User: Here is the target, a thioesterase from unclassified Flavobacteriaceae: MKSYNMTTEVLPEHIDALGHVNNIQYLYWVQYAAHNHWEALIQNIDKPLGVWVVRSHSITYKQAALMGDTLTLKTHVKQSRGVLSERIVEIFNAEQKLLAVCSTQWCYINPINQKPELIPDSILDLFE

And the starting minibinder, 63 residues long: MKTIEADGFNGAEDLAALAADVPELANAEPGSTLKLTFDEEDDAWILTVETPDETTEYEIKVR

Where do they meet?

Expert: The binder's second strand pairs with the target strand from R55 to Y61 through backbone hydrogen bonds, and binder E40 forms a salt bridge with target R55. The binder's first helix and the following loop lie against target helix residues N23, I24, L27 and Y28. All structures and binding outcomes here are computed, not measured.

User: Would you expect A to L at position 16, with A to I at position 28, to loosen the binder's hold?

Expert: Yes, the predicted hold loosens. Both alanines only graze the target. In the helix, L16 now packs on target I24, while in the loop I28 reaches target N23 and Y61, and binder L25 gains a backbone hydrogen bond to N23. The added contacts don't explain the decline, and the starting design remains the parent.

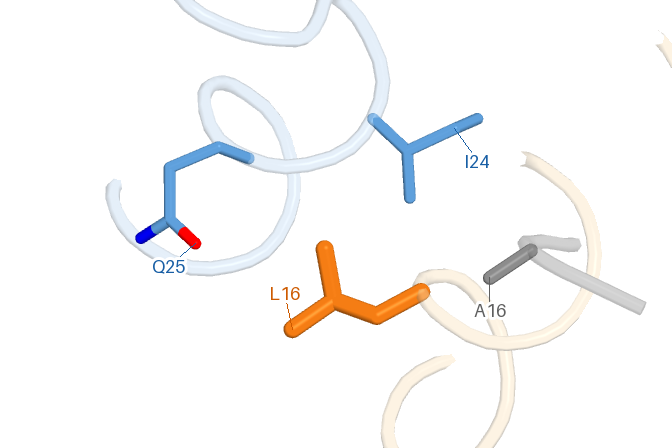
A to L at position 16 near target I24 and Q25, with the old side chain gray, the new one orange and target residues blue. These views use one predicted model apiece and draw its polar contacts as dashes; only those that persist from model to model count as bonds in the text.

User: Determine whether binding rises after A to S at position 26.

Expert: No, it stays about flat in the prediction. This loop position trades a backbone hydrogen bond with target N23 for a hydrogen bond to target N22, apparently an even exchange.

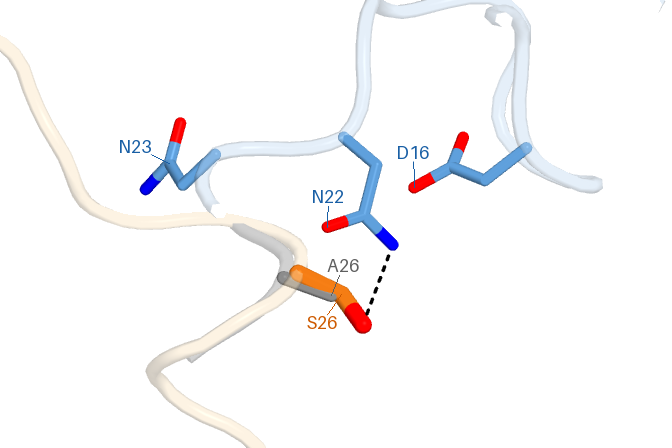
A to S at position 26, beside target D16, N22 and N23.

User: Should A to I at position 28, alone, go into the affinity-maturation round?

Expert: Yes, it is predicted to boost binding, and this variant becomes the parent. Alanine hardly reaches target N23, whereas isoleucine packs against both N23 and Y61, probably burying more surface. This also points to L16 as the liability in the earlier pair.

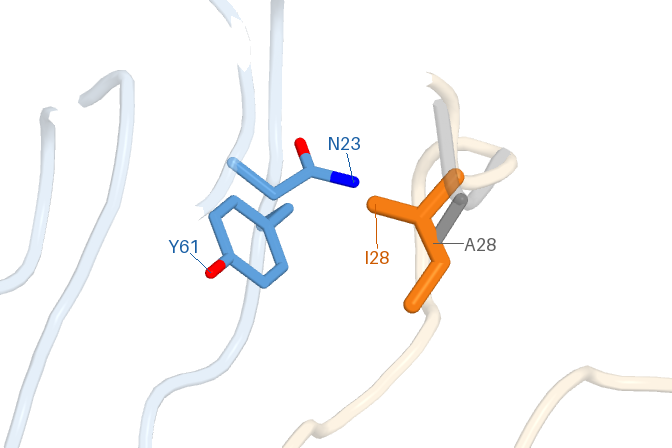
A to I at position 28, with target N23 and Y61.

User: Would A to L at position 12, with E to W at position 13, hurt the binder's grip?

Expert: Yes, modelled binding weakens greatly. In the helix, L12 keeps alanine's contact with target L27 and adds Q31 and H57. W13 replaces a backbone hydrogen bond to target Y28 with packing on Y28 and Q31 and a hydrogen bond to Q31. Binder L25 leaves target I24. The combined bulk may unseat the helix, but neither change can be singled out.

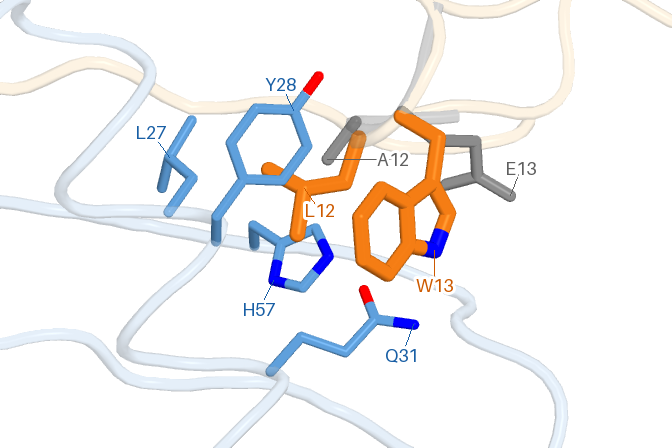
A to L at position 12 and E to W at position 13, facing target L27, Y28, Q31 and H57.

User: What happens to binding if we go with A to S at position 26 and T to I at position 33?

Expert: Predicted binding is roughly unchanged. Like this parent's alanine, S26 only brushes target D16 and N23. On the strand, I33 swaps a hydrogen bond to target T60 for packing against it. Threonine and isoleucine are both beta-branched, which suits a strand.

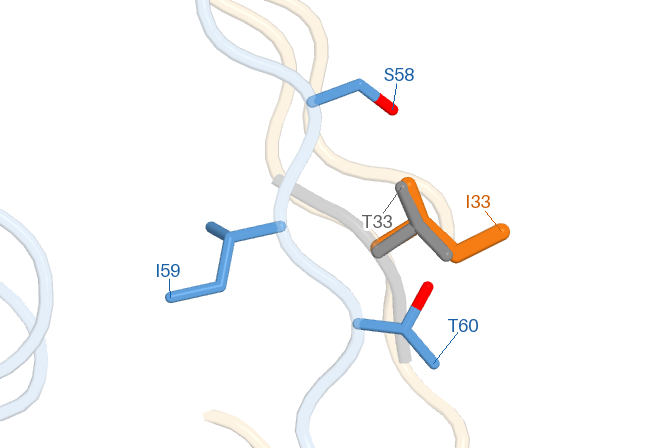
T to I at position 33, across from target S58, I59 and T60.

User: Would you expect A to L at position 19, with A to S at position 26, to loosen the hold?

Expert: Yes, the computed hold loosens sharply. Helix residue A19 has no consistent target contact, but L19 presses on target I24, and binder L15 and L25 lose that residue. Binder A12 moves from target L27 to V54 and H57. S26 stays peripheral and is neutral alone, so leucine displacing the helix is the likelier cause.

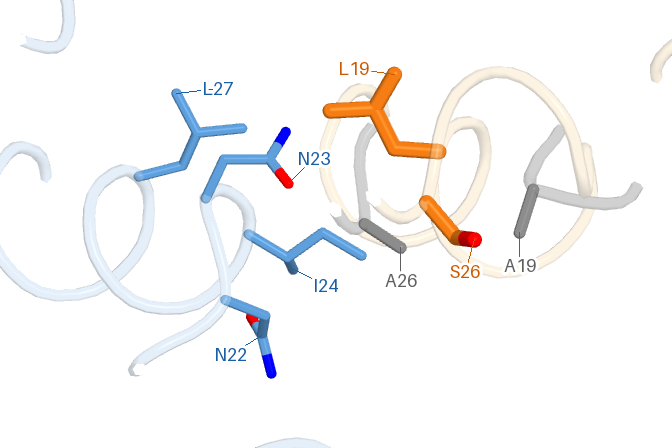
A to S at position 26 and A to L at position 19, near target N22, N23, I24 and L27.

User: Determine whether binding rises after L to Q at position 25.

Expert: No, it is predicted to fall steeply. In the loop, leucine packs on target I24, while polar glutamine only skims N23 and I24. The helix shifts too: binder A12 loses target L27, and L15 leaves I24 for L27 and H57. Leucine may help hold the loop and helix in place.

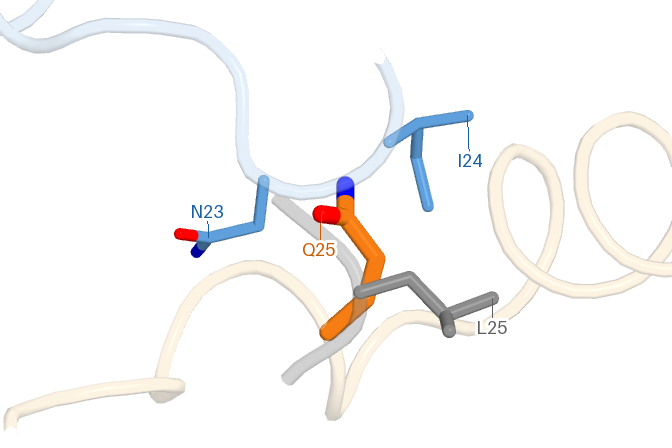
L to Q at position 25, next to target N23 and I24.

User: Should N to S at position 27 go into the maturation round?

Expert: It is optional, as modelled binding seems unaffected. Both small polar residues make only glancing contact with target N23 from the loop. The parent keeps asparagine.

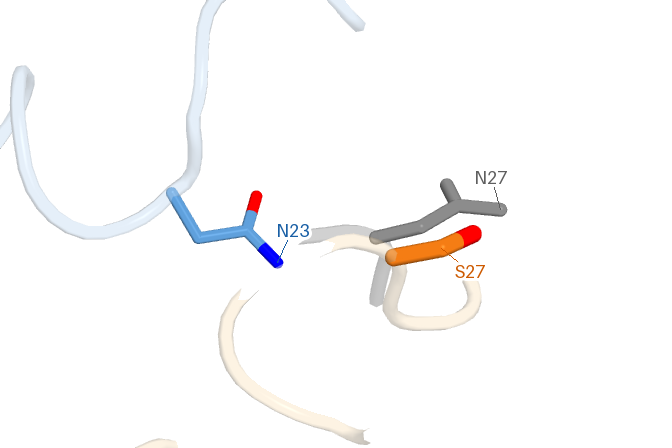
N to S at position 27, beside target N23.

User: Would A to M at position 12, with L to Y at position 15, hurt the grip?

Expert: Yes, predicted binding is far weaker. M12 gives up target L27 for Q31 and H57, while Y15 keeps leucine's contact with target I24 and spreads onto L27. Two larger side chains may crowd this helix face, though their effects can't be separated.

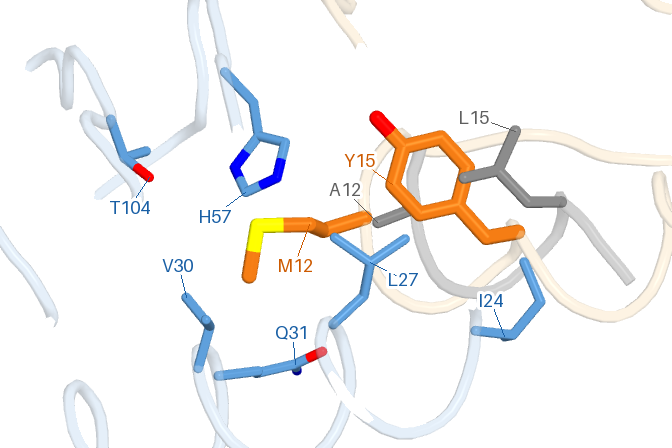
A to M at position 12 and L to Y at position 15, with target I24, L27, Q31 and H57.

User: What happens if we go with S to T at position 32?

Expert: Very little, by the prediction. Either strand residue hydrogen-bonds to target Y61 backbone to backbone, so the extra methyl probably matters little. Binder L34 shifts its packing from target I59 to Y61, and L25 leaves I24, at no evident cost.

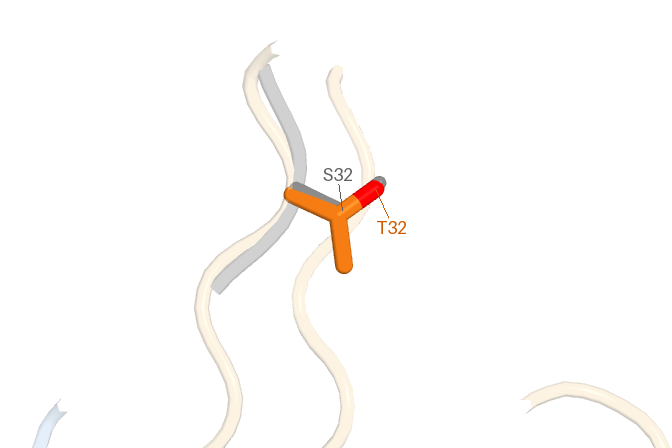
S to T at position 32, with no target residue close enough to be drawn.

User: Would you expect L to V at position 36 to loosen the hold?

Expert: Yes, it loosens in the model. Valine keeps the strand's backbone hydrogen bond with target H57 and even adds packing there, so the contacts don't account for it. The shorter side chain might fill the binder's own core less well.

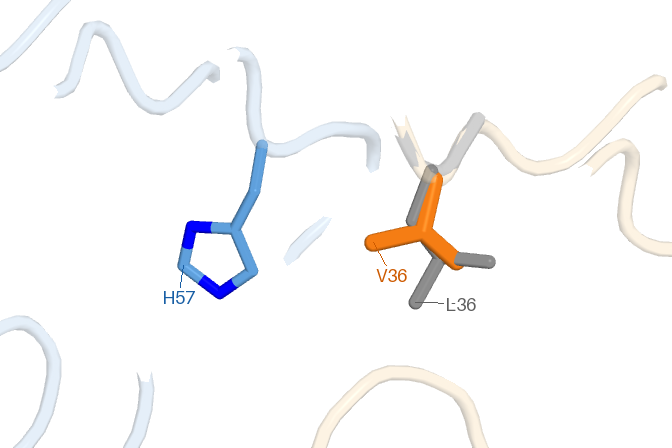
L to V at position 36, opposite target H57.

User: Determine whether binding rises after A to M at position 16 and L to Y at position 25.

Expert: No, computed binding drops a long way. M16 packs on target I24 and Y28, where alanine only grazes I24. Y25 keeps leucine's packing on I24 and adds packing on N23 and hydrogen bonds to both. Yet binder A12 loses target L27, hinting that the extra bulk moves the helix. Either change could be responsible.

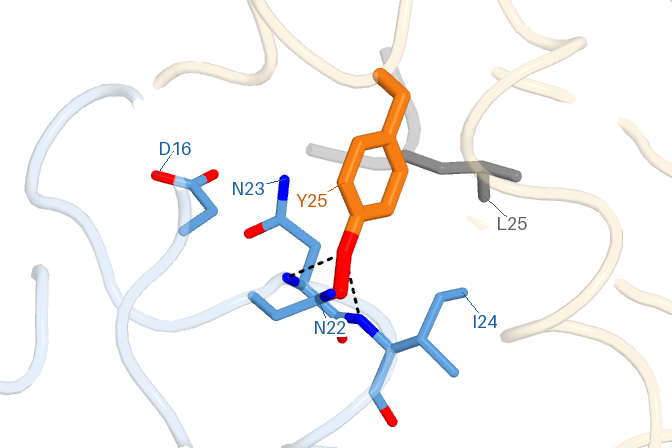
L to Y at position 25, near target D16, N22, N23 and I24.

User: Should T to I at position 33, alone, go into the maturation round?

Expert: It is optional, with predicted binding about level. Packing again replaces the hydrogen bond to target T60. Binder L25 also loses target I24, so that contact alone seems dispensable. The parent stays.

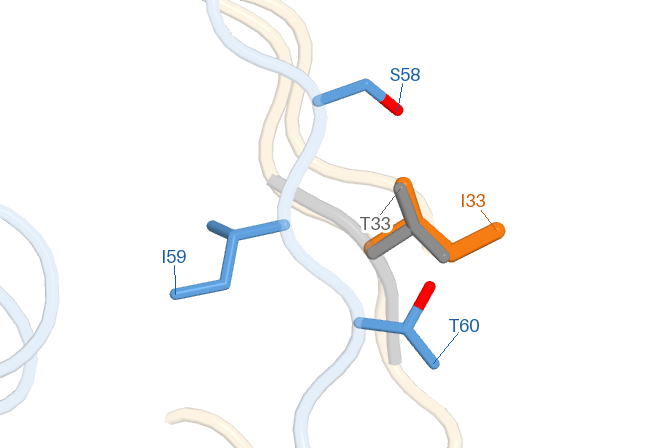
T to I at position 33, alongside target S58, I59 and T60.

User: Would A to I at position 12, with P to D at position 30, hurt the grip?

Expert: No, it is predicted to improve it, making this variant the parent. I12 keeps target L27 and adds Y28 and Q31. In the loop, proline hardly meets target Y61 and K62, whereas D30 packs on K62. Binder L25 slips off target I24. Compact hydrophobic packing and an acid near a lysine could both help, so neither gets sole credit.

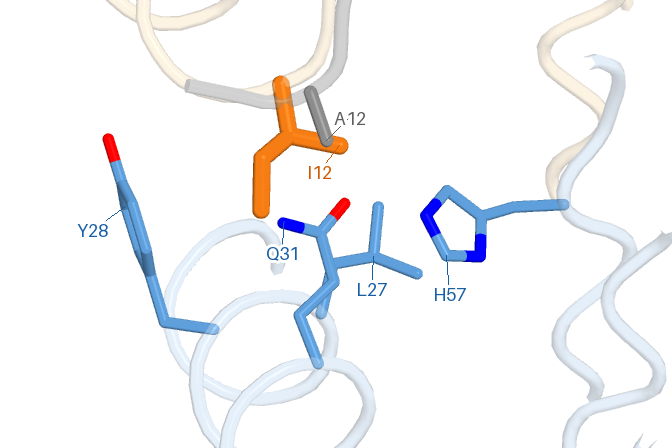
A to I at position 12, against target L27, Y28, Q31 and H57.

User: What happens if we go with I to P at position 28 and D back to P at position 30?

Expert: Modelled binding gets weaker. P28 retains isoleucine's contacts with target N23 and Y61 and adds N22 and Y26, but P30 loses the packing on target K62. Binder E24 and L25 rearrange their hydrogen bonds to N23. Either the lost K62 contact or a stiffer loop could be the cost.

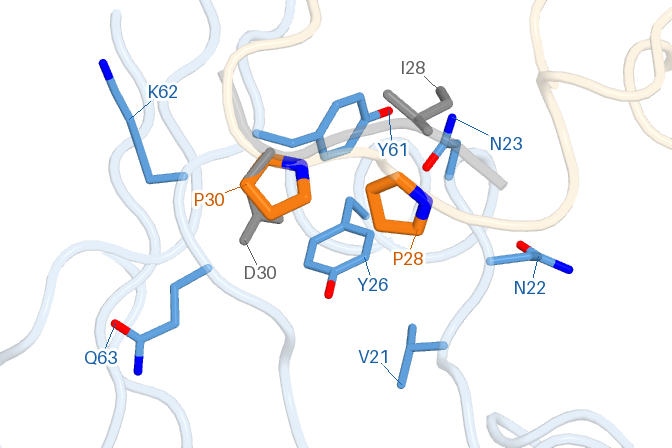
I to P at position 28 and D to P at position 30, with target N22, N23, Y26, Y61 and K62.

User: Would you expect N to S at position 27, with T to I at position 33, to loosen the hold?

Expert: No, the predicted hold is about the same. In this parent N27 packs on target L18, while serine only brushes target N23. I33 packs on target T60 in place of the hydrogen bond. Binder I28 loses N23, but E24 and L25 form new backbone hydrogen bonds, which may compensate.

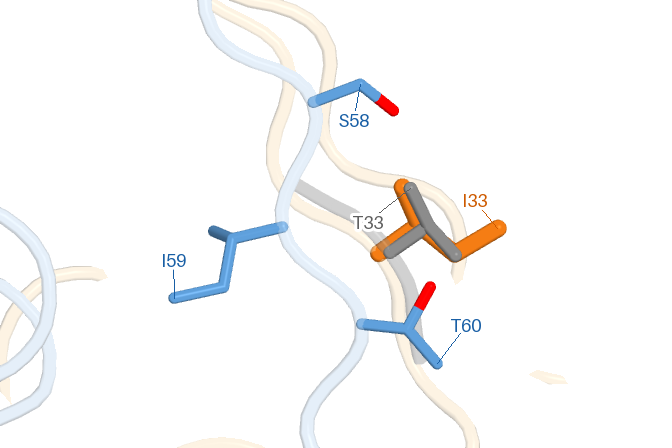
T to I at position 33, facing target S58, I59 and T60.

User: Determine whether binding rises after E to N at position 13 and A to S at position 26.

Expert: No, it falls in the prediction. Old and new residues alike sit at the margins, position 13 by target Y28 and position 26 by target D16, L18 and N23, so contacts offer no explanation. S26 is neutral in earlier parents, which casts suspicion on asparagine, a poorer helix former than glutamate.

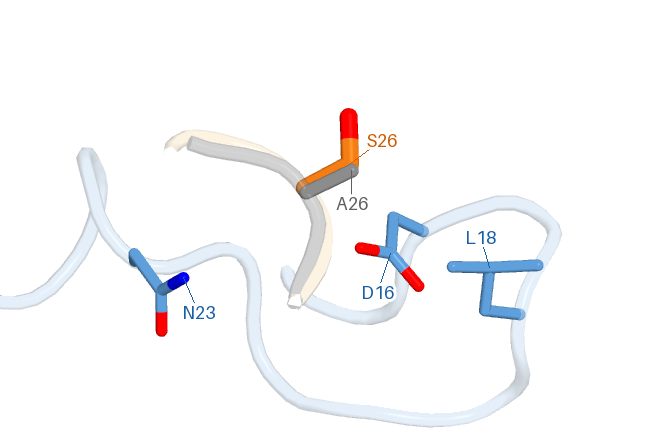
A to S at position 26, near target D16, L18 and N23.

User: Should N to D at position 27, with I to P at position 28, go into the maturation round?

Expert: No, the pair is predicted to undermine binding severely. D27 loses asparagine's packing on target L18 and brings a negative charge close to target D16. P28 still contacts target N23 and Y61. Repulsion is plausible, but proline may contribute, since both variants carrying P28 fare worse.

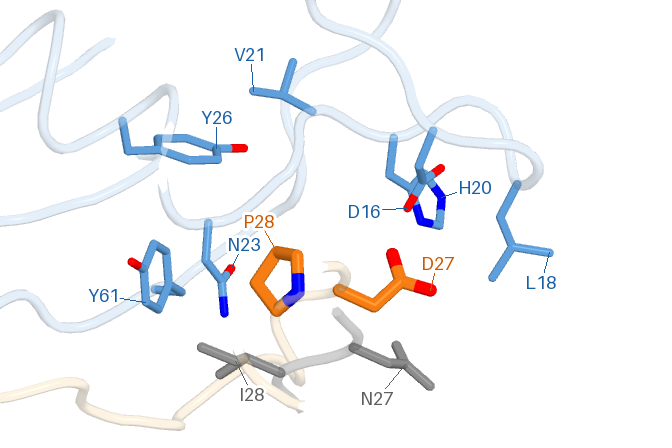
I to P at position 28 and N to D at position 27, with target D16, L18, N23 and Y61.

User: Would T to I at position 33, alone in this parent, hurt the grip?

Expert: No, computed binding should hold steady. Packing on target T60 again appears to serve as well as the hydrogen bond, and the parent keeps threonine.

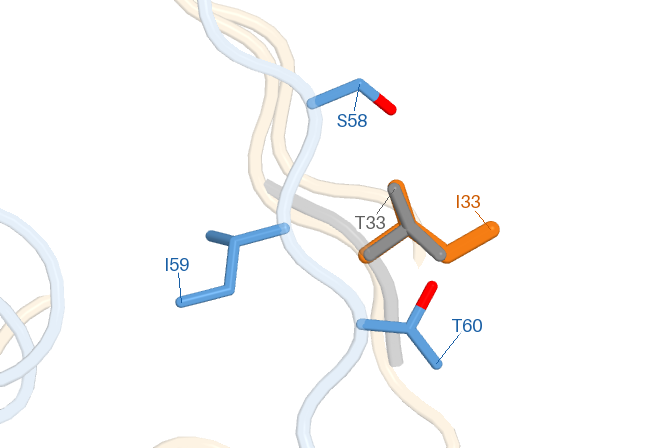
T to I at position 33, beside target S58, I59 and T60.

User: Which design is best overall, and what does this target want from a binder?

Expert: The best carries A to I at positions 12 and 28 and P to D at position 30: MKTIEADGFNGIEDLAALAADVPELANIEDGSTLKLTFDEEDDAWILTVETPDETTEYEIKVR

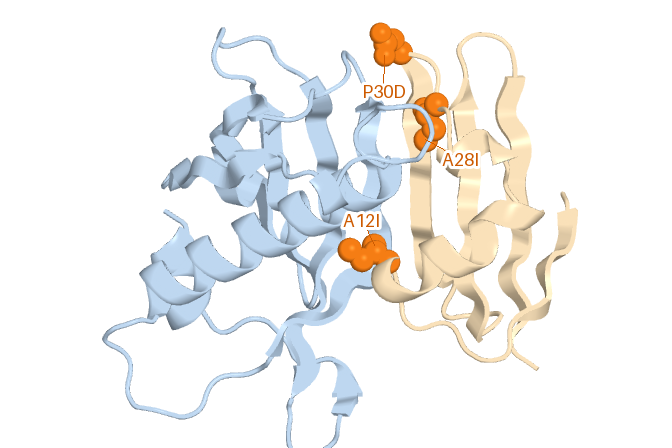
The whole final complex, with the target pale blue, the binder pale orange and side chains that differ from the start as orange spheres.

It has a confidently modelled interface and is predicted to bind better than the starting design.

The predictions favor keeping binder residues 31 to 38 paired with target R55 to Y61, with E40 beside R55. Along that strand, serine or threonine fits at 32, threonine or isoleucine at 33, and leucine is preferred to valine at 36.

In the loop, they favor isoleucine at 28 against target N23 and Y61, leucine at 25, and small neutral residues at 26 and 27. Isoleucine at 12 against target L27, Y28 and Q31 and aspartate at 30 by target K62 are supported as a pair. Elsewhere on the helix, they favor keeping E13, L15 against target I24, and small alanines at 16 and 19.

They disfavor glutamine at 25 and, on evidence from paired changes, extra bulk at 13, 15, 16, 19 or 25, asparagine at 13, proline at 28 and an acid at 27 near target D16. Added contacts alone are no guide to predicted binding here.